User: A proline sits in an exposed strand of my target, a stretch of serine/threonine-protein kinase PK-1 from unclassified Actinomycetota, and a 69-residue minibinder is modelled against it.

Target: MGEGQVYKQDPAPGEQPNRGDTVSYWVSRGRRQTEVPDLGGKSQAEAQAALSAAGLELGSVIPEQSATVPAGLVIRQDPPAGQQVEKGSSVNIVVSTGPPPTPTPTPSPSASEVQVPNVYGMPSSLAERELSAVGLLADYRSRTGTGQQPGTVVHVKPDAGTVVSRGSTVVLFIAA

Starting binder: SYPYRKFMEIIEEIKKYAKVEIVEDEDGNVTYIITDPKSGFFFRVKEADMDDEKNLEYLKIFLDHLLNQ

The predicted pose of the binder on its target:
């Protein structure tokens, strides 16, 4: 229904002679007001049905995470519930996709295997603390001729990322 | 305007992740329809309404969803 095609003699719209009749002004639709229904907590399908019953259209369906609203249900709407709008207006809904992911729990301290952390380039005292934090012990060897500051870790055995038993000893090669 | 320019910038980014359709009705109104093919969520906005900061906010939320799925 795009043109102002006008036909005055028939209540049903139809083809009309080109007399410039303005029948469209007294047969206009969408001038009446309607109240925006409350869509909160409805599914998208229920929200569509409620909007249609009020003479309204569904606008956008916008996804958003929510810690409290179950996935698939309306969190909020725009315009808000109770607002008077012209019939045929669009109402946007924001629909929950569910809660954000919970953080993964820290592994149990009783886990039997751990990875050797990368401590290359750290002072030996800091490297020992990093090893202790994951349940590993440090043993020290000196290296000369490395070109690194004395006290710096230049090699680790076993290599960083190696999976070893908790309580294993890691050898730190320290610049002399 | 800043909301309109930012809106169009975000549309260009969204095209990397979702289908963007531009529809003109019988009255000449232009509507952008953005559809996430994976979920079926969609964003619909008339070009005339793109200067509205609320629509810009909704578009940013939609992009955030696309980036995090």
């Amino acid at each position: 229904m795009g043109e102002g095609q006008v036909y005055k003699q028939d209540p049903a719209p139809g083809e009309q002679p080109n007399r410039g009749d303005t029948v469209s002004y007294w047969v206009s639709r969408g001038r009446r007001q309607t109240e925006v229904p409350d869509l909160g907590g409805k599914s998208q399908a229920e929200a569509q049905a409620a909007l249609s019953a009020a003479g309204l259209e569904l606008g956008s369906v916008i996804p958003e995470q929510s810690a409290t609203v179950p996935a698939g249900l309306v969190i909020r709407q725009d315009p808000p519930a109770g607002q008077q709008v012209e019939k045929g207006s669009s109402v946007n809904i924001v629909v929950s996709t569910g809660p954000p992911p919970t953080p993964t729990p820290t592994p149990s301290p009783s886990a039997s295997e751990v990875q050797v952390p990368n401590v290359y380039g750290m002072p030996s005292s800091l490297a020992e603390r990093e090893l202790s934090a994951v349940g590993l012990l440090a043993d020290y060897r000196s290296r000369t001729g490395t070109g690194q500051q004395p006290g710096t870790v230049v090699h680790v055995k076993p290599d960083a990322g190696t999976v070893v038993s908790r309580g294993s000893t890691v050898v730190l090669f320290i610049a002399a | 305007s800043y909301p309109y320019r930012k809106f169009m910038e975000i549309i260009e980014e969204i095209k990397k992740y979702a289908k963007v359709e531009i529809v003109e009705d019988e009255d000449g109104n232009v509507t952008y329809i953005i559809t996430d093919p994976k979920s079926g969520f969609f964003f619909r906005v008339k070009e005339a309404d793109m200067d509205d900061e609320k629509n810009l906010e909704y578009l940013k939320i939609f992009l955030d969803h696309l980036l995090n799925q």

How do they meet?

Expert: The structures and binding effects here are all predictions rather than measurements, and may be mistaken. That proline, target Pro63, touches Phe41 on the binder's third strand and Phe62 and His65 on its second helix. Binder Phe42 pairs backbone to backbone with target Val61, and binder Arg44 hydrogen-bonds to the target just alongside. Binder Phe43, Tyr58 and Ile61 gather around target Ile62, while binder Lys54 forms a salt bridge with target Asp78.

User: Does the H65F mutant enhance binding to the target?

Expert: Yes, it is predicted to enhance binding. On the second helix, His65 rests against target Pro63; phenylalanine keeps that contact and also reaches target Thr97 as the pose shifts. A larger, nonpolar ring probably covers the proline and the threonine's methyl group better. This mutant becomes the baseline, the best design so far, on which the next is built and judged.

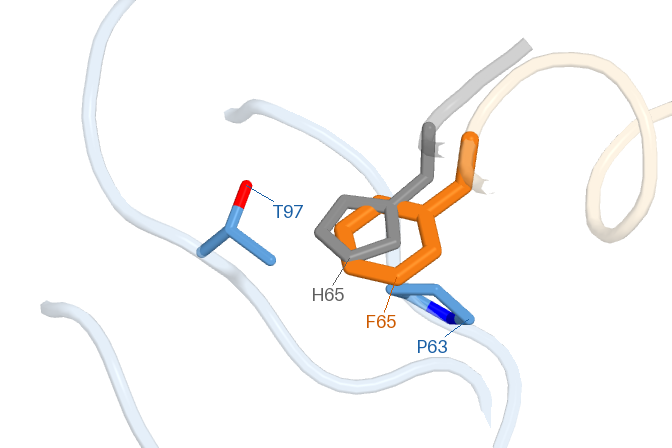
H65F beside target Pro63 and Thr97, with the old side chain gray, the new one orange and target residues blue. In every panel, a dashed line is a polar contact in that particular model; a bond that most other predictions lack is treated as absent in the text.

User: Will the target be bound less tightly after E26A?

Expert: No, it is expected to be bound about equally tightly. Neither glutamate nor alanine at this binder loop position keeps in touch with the target. The pose moves and binder Lys54 loses its packing against target Asp78, at no evident cost. The baseline stays.

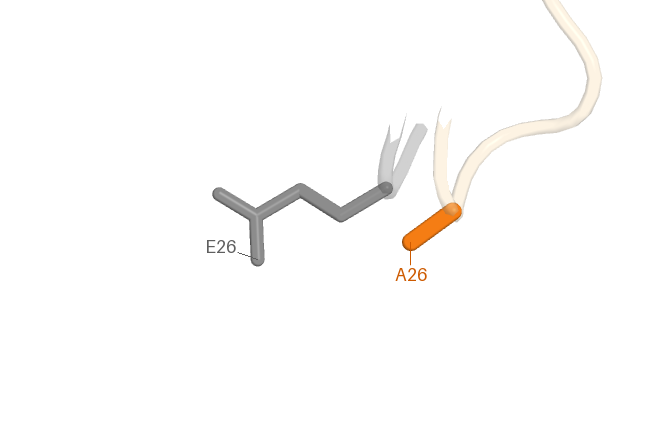
E26A, with the old binder laid onto the new pose and no target residue near enough to draw.

User: Does D52K/I61L compromise recognition of the target?

Expert: No, predicted recognition improves greatly. On the second helix, Leu61 keeps isoleucine's contact with target Ile62 and adds target Glu64. Binder position 52, in a loop, has no lasting target contact before or after. As the pose adjusts, binder Phe42 meets target Gly59 and binder Arg44 hydrogen-bonds to that glycine's backbone, while binder Tyr58 stops leaning on target Asp78.

Leucine branches farther from the backbone, which may improve the fit, but the credit cannot be divided between the mutations. Both enter the baseline.

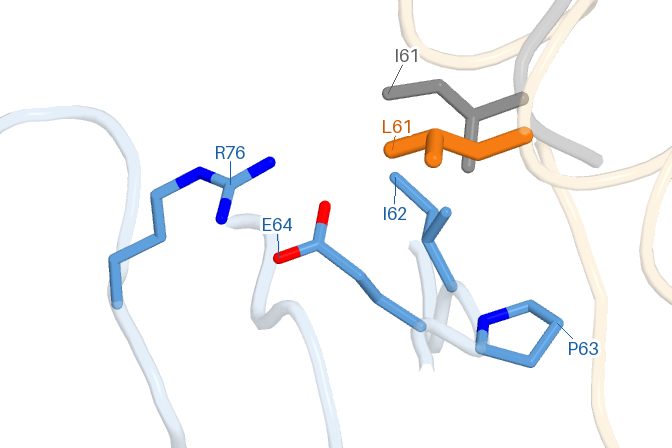
I61L among target Ile62, Pro63, Glu64 and Arg76.

User: Does the F43Y/K54N mutant enhance binding?

Expert: No, it reduces predicted binding. On the third strand, Tyr43 touches target Ile62 just as phenylalanine does. On the second helix, Lys54's packing and salt bridge with target Asp78 give way to a hydrogen bond from asparagine, and the pose changes. Losing the charge pair could be the cost, as could bringing a hydroxyl near a nonpolar patch. Neither mutation is kept.

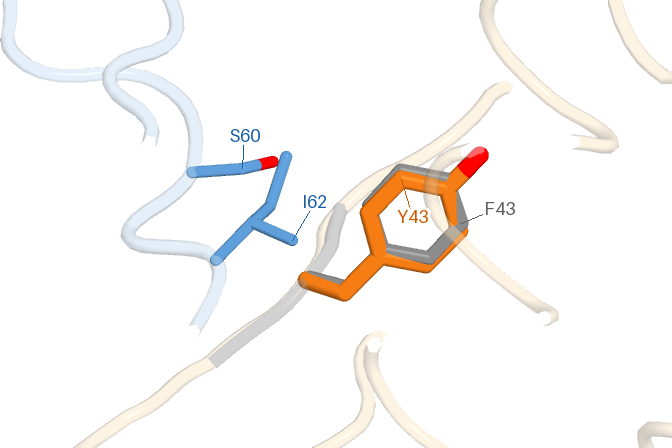
F43Y near target Ser60 and Ile62, with the old binder laid onto the new pose.

User: Will the target be held less tightly after T35I?

Expert: No, about as tightly, by prediction. The pose shifts, but this position on the binder's second strand makes no consistent contact with the target as either residue. The baseline keeps threonine.

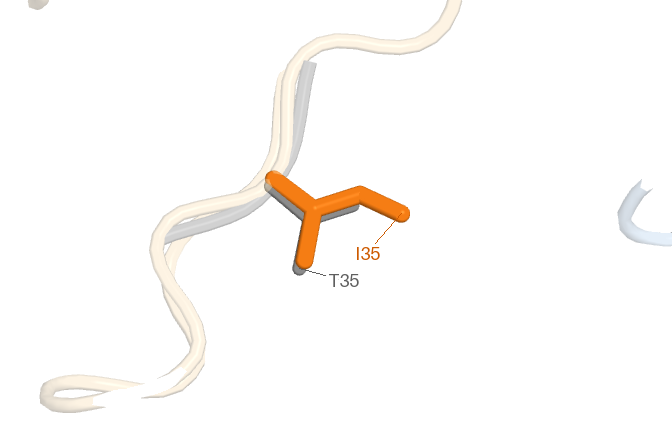
T35I, with the old binder overlaid on the new pose and no target residue within drawing range.

User: Does F41L/R44N compromise recognition?

Expert: Yes, predicted recognition is severely compromised. In the baseline, binder Phe41 lies across target Val61, Pro63, Val95 and Thr97, and binder Arg44, on the same strand, hydrogen-bonds to target Gly59 and Ser60. The mutant cannot be placed reliably, so its contacts are unknown. Either shorter side chain might fall short of its partners, and this pair alone cannot tell them apart. Both mutations are dropped.

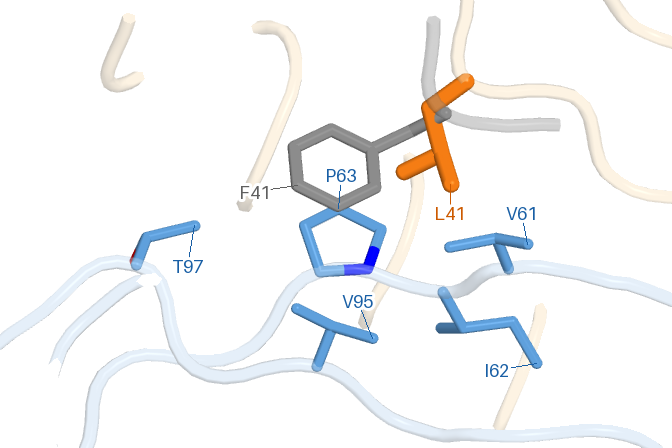
F41L, with the mutant laid onto the earlier pose beside target Val61, Ile62, Pro63, Val95 and Thr97.

User: Does L61A enhance binding?

Expert: No, it sharply reduces computed binding. Binder Leu61 sits against target Ile62 and Glu64, whereas alanine only grazes target Ile62 and Pro63. The binder resettles, and its Tyr58 loses contact with target Val94. A methyl group seems too small to fill the space between helix and target strand, so leucine stays.

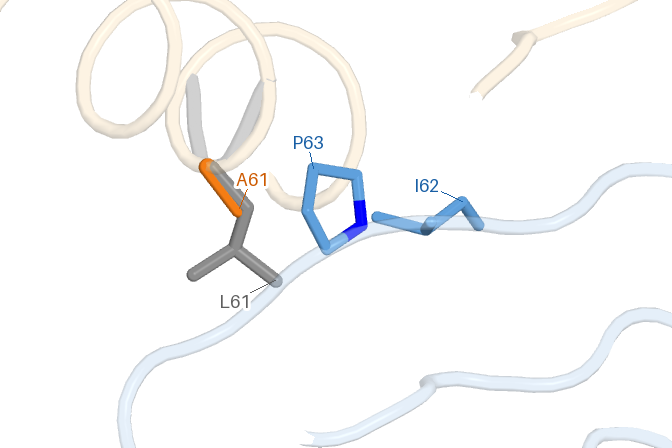
L61A near target Ile62 and Pro63, with the old binder laid onto the new pose.

User: Will the target be bound less tightly after F65L?

Expert: Yes, much less tightly in the prediction. Binder Leu65 still meets target Pro63 but lacks the ring's contact with target Thr97. In the altered pose, binder Phe41 gains target Ile62 while binder Tyr58 loses target Val94. Histidine and leucine both miss Thr97 and both fare worse than phenylalanine, suggesting that reach matters as well as hydrophobicity. The baseline is unchanged.

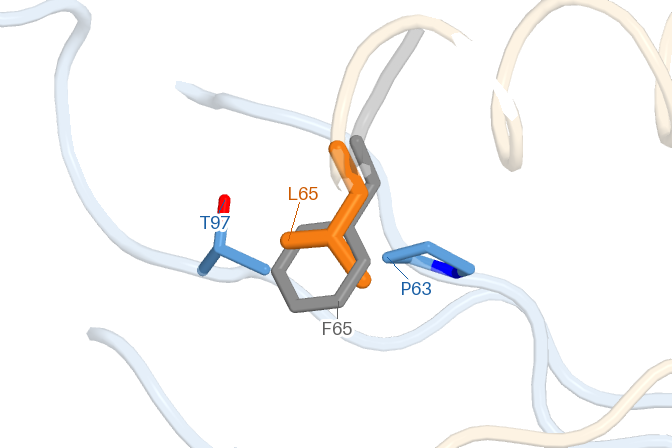
F65L beside target Pro63 and Thr97.

User: Does F62R/F65L compromise recognition of the target?

Expert: Yes, recognition is predicted to suffer badly. The mutations remove the second helix's rings from target Pro63, and no trustworthy arrangement of the complex emerges. A charged arginine is plausibly a poor cover for proline, but F65L is already very damaging alone, so the effect of F62R is uncertain. Neither is carried forward.

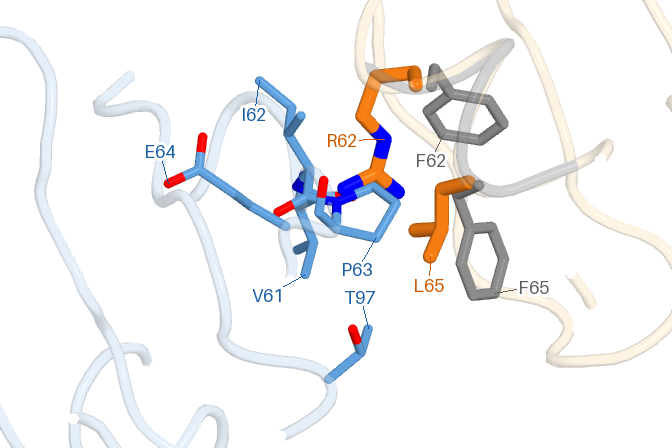
F62R/F65L, with the mutant laid onto the earlier pose beside target Val61, Ile62, Pro63, Glu64 and Thr97.

User: Does F41L on its own enhance binding?

Expert: No, it greatly reduces predicted binding. With the binder's ring gone from target Val61, Pro63, Val95 and Thr97, there is again no dependable pose. Leucine probably cannot span so broad a patch. This mutation is enough to account for the F41L/R44N result, though that does not show R44N to be harmless. The baseline retains Phe41.

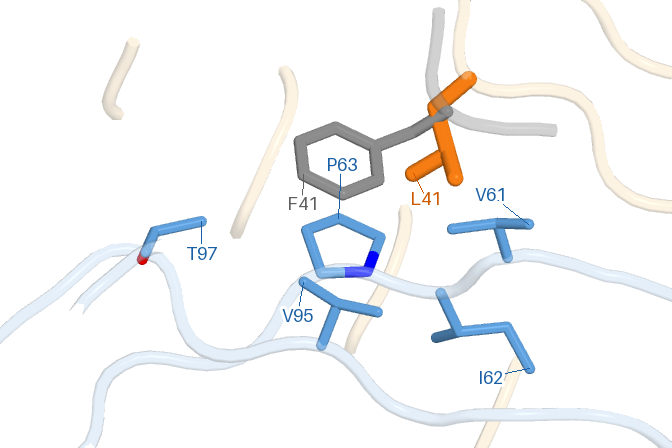
F41L alone, overlaid on the earlier pose with target Val61, Ile62, Pro63, Val95 and Thr97.

User: Will the target be bound less tightly after F43M?

Expert: No, it is predicted to be bound more tightly. This third-strand side chain trades contact with target Ile62 for target Ser60, while binder Phe41 picks up Ile62. Flexible methionine may fit here more easily than a rigid ring and let its neighbours settle. F43M joins the baseline.

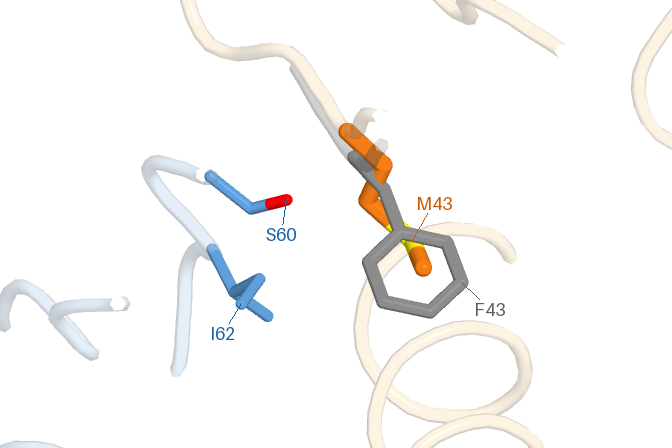
F43M beside target Ser60 and Ile62.

User: Does P37K compromise recognition?

Expert: No, modelled recognition is essentially unaffected. The pose moves, but neither proline nor lysine in this binder loop engages the target steadily, so the added charge has no apparent partner there. The mutation is not kept.

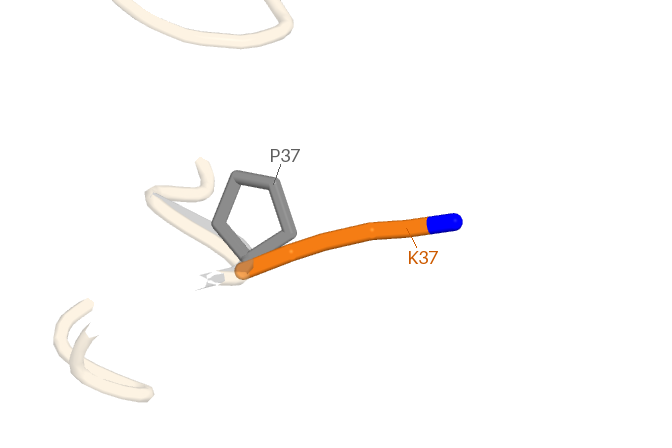
P37K, with the old binder laid onto the new pose and no target residue close enough to show.

User: Does the D64N mutant enhance binding?

Expert: No, predicted binding is about the same. Binder position 64 lies on the helix that meets the target, yet neither aspartate nor asparagine makes a stable contact, which may be why removing the charge matters little. The baseline stands.

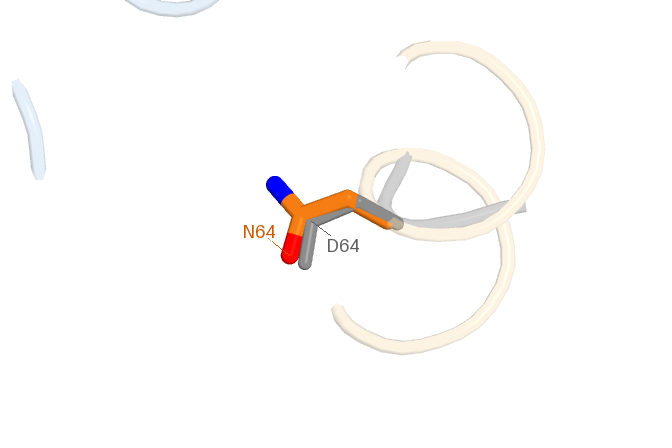
D64N, with no target residue near enough to draw.

User: Will the target be held less tightly after F42Y?

Expert: No, the computed grip is roughly equal. Binder Tyr42 preserves the backbone pairing with target Val61 and the contacts with target Ser60 and Val61. Packing against target Gly59 becomes a hydrogen bond to its backbone, perhaps an even trade, since polar groups give up water to bond. Phenylalanine stays in the baseline.

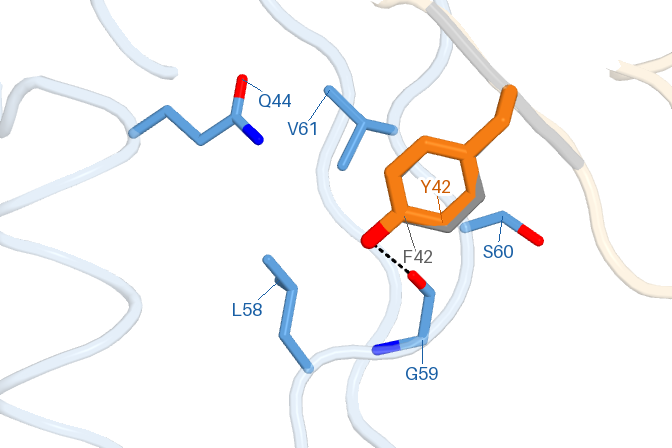
F42Y among target Gln44, Leu58, Gly59, Ser60 and Val61, with the old binder laid onto the new pose.

User: Does F41I compromise recognition?

Expert: Yes, it is expected to compromise recognition heavily. Binder Phe41 now covers target Val61, Ile62, Pro63, Val95 and Thr97; isoleucine retains only Pro63, and binder Phe62 loses its own hold on that proline. Together with F41L, this suggests that the patch needs a broad ring that smaller aliphatic side chains cannot replace. The mutation is dropped.

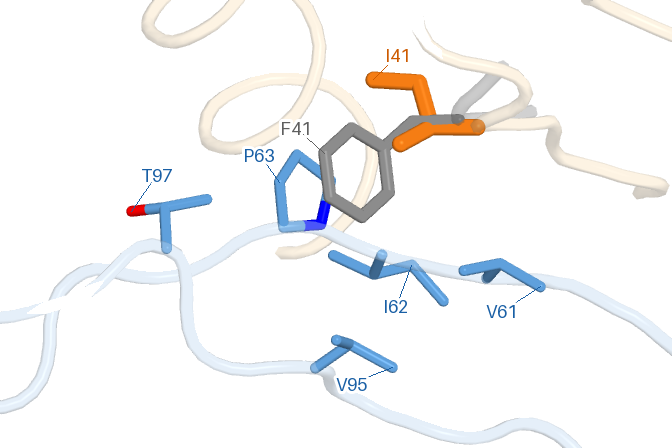
F41I against target Val61, Ile62, Pro63, Val95 and Thr97.

User: Which design is best overall?

Expert: The one carrying F43M/D52K/I61L/H65F, which is predicted to bind far better than the start and has a confidently modelled interface.

Final binder: SYPYRKFMEIIEEIKKYAKVEIVEDEDGNVTYIITDPKSGFFMRVKEADMDKEKNLEYLKLFLDFLLNQ

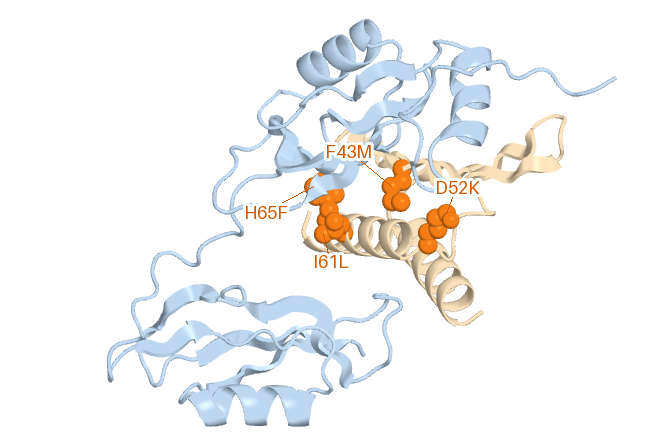
The whole final complex, with the target pale blue, the binder pale orange and side chains that differ from the start as orange spheres.

User: What does this target want from a binder?

Expert: The predictions favor aromatic cover around target Pro63. Binder Phe41 spans the patch from target Val61 to Val95 and Thr97, and binder Phe65 bridges Pro63 and Thr97. Binder Phe62 joins them, though it is never tested alone.

They also favor a binder strand paired with target Val61, carrying phenylalanine or tyrosine at 42 and flexible methionine at 43, with Arg44 bonding to the backbone of target Leu58 and Gly59. On the binder's helix, Leu61 supplies bulk against target Ile62 and Glu64, and Tyr58 lies on target Ile62 and Val94. Binder Glu57 forms a salt bridge with target Arg76 in the final model, but its worth is untested.

Mutations at binder positions 26, 35, 37 and 64, which lack steady target contacts, make little predicted difference. The things to avoid in the binder are smaller aliphatic side chains at 41 or 65, alanine at 61, and the F43Y/K54N combination.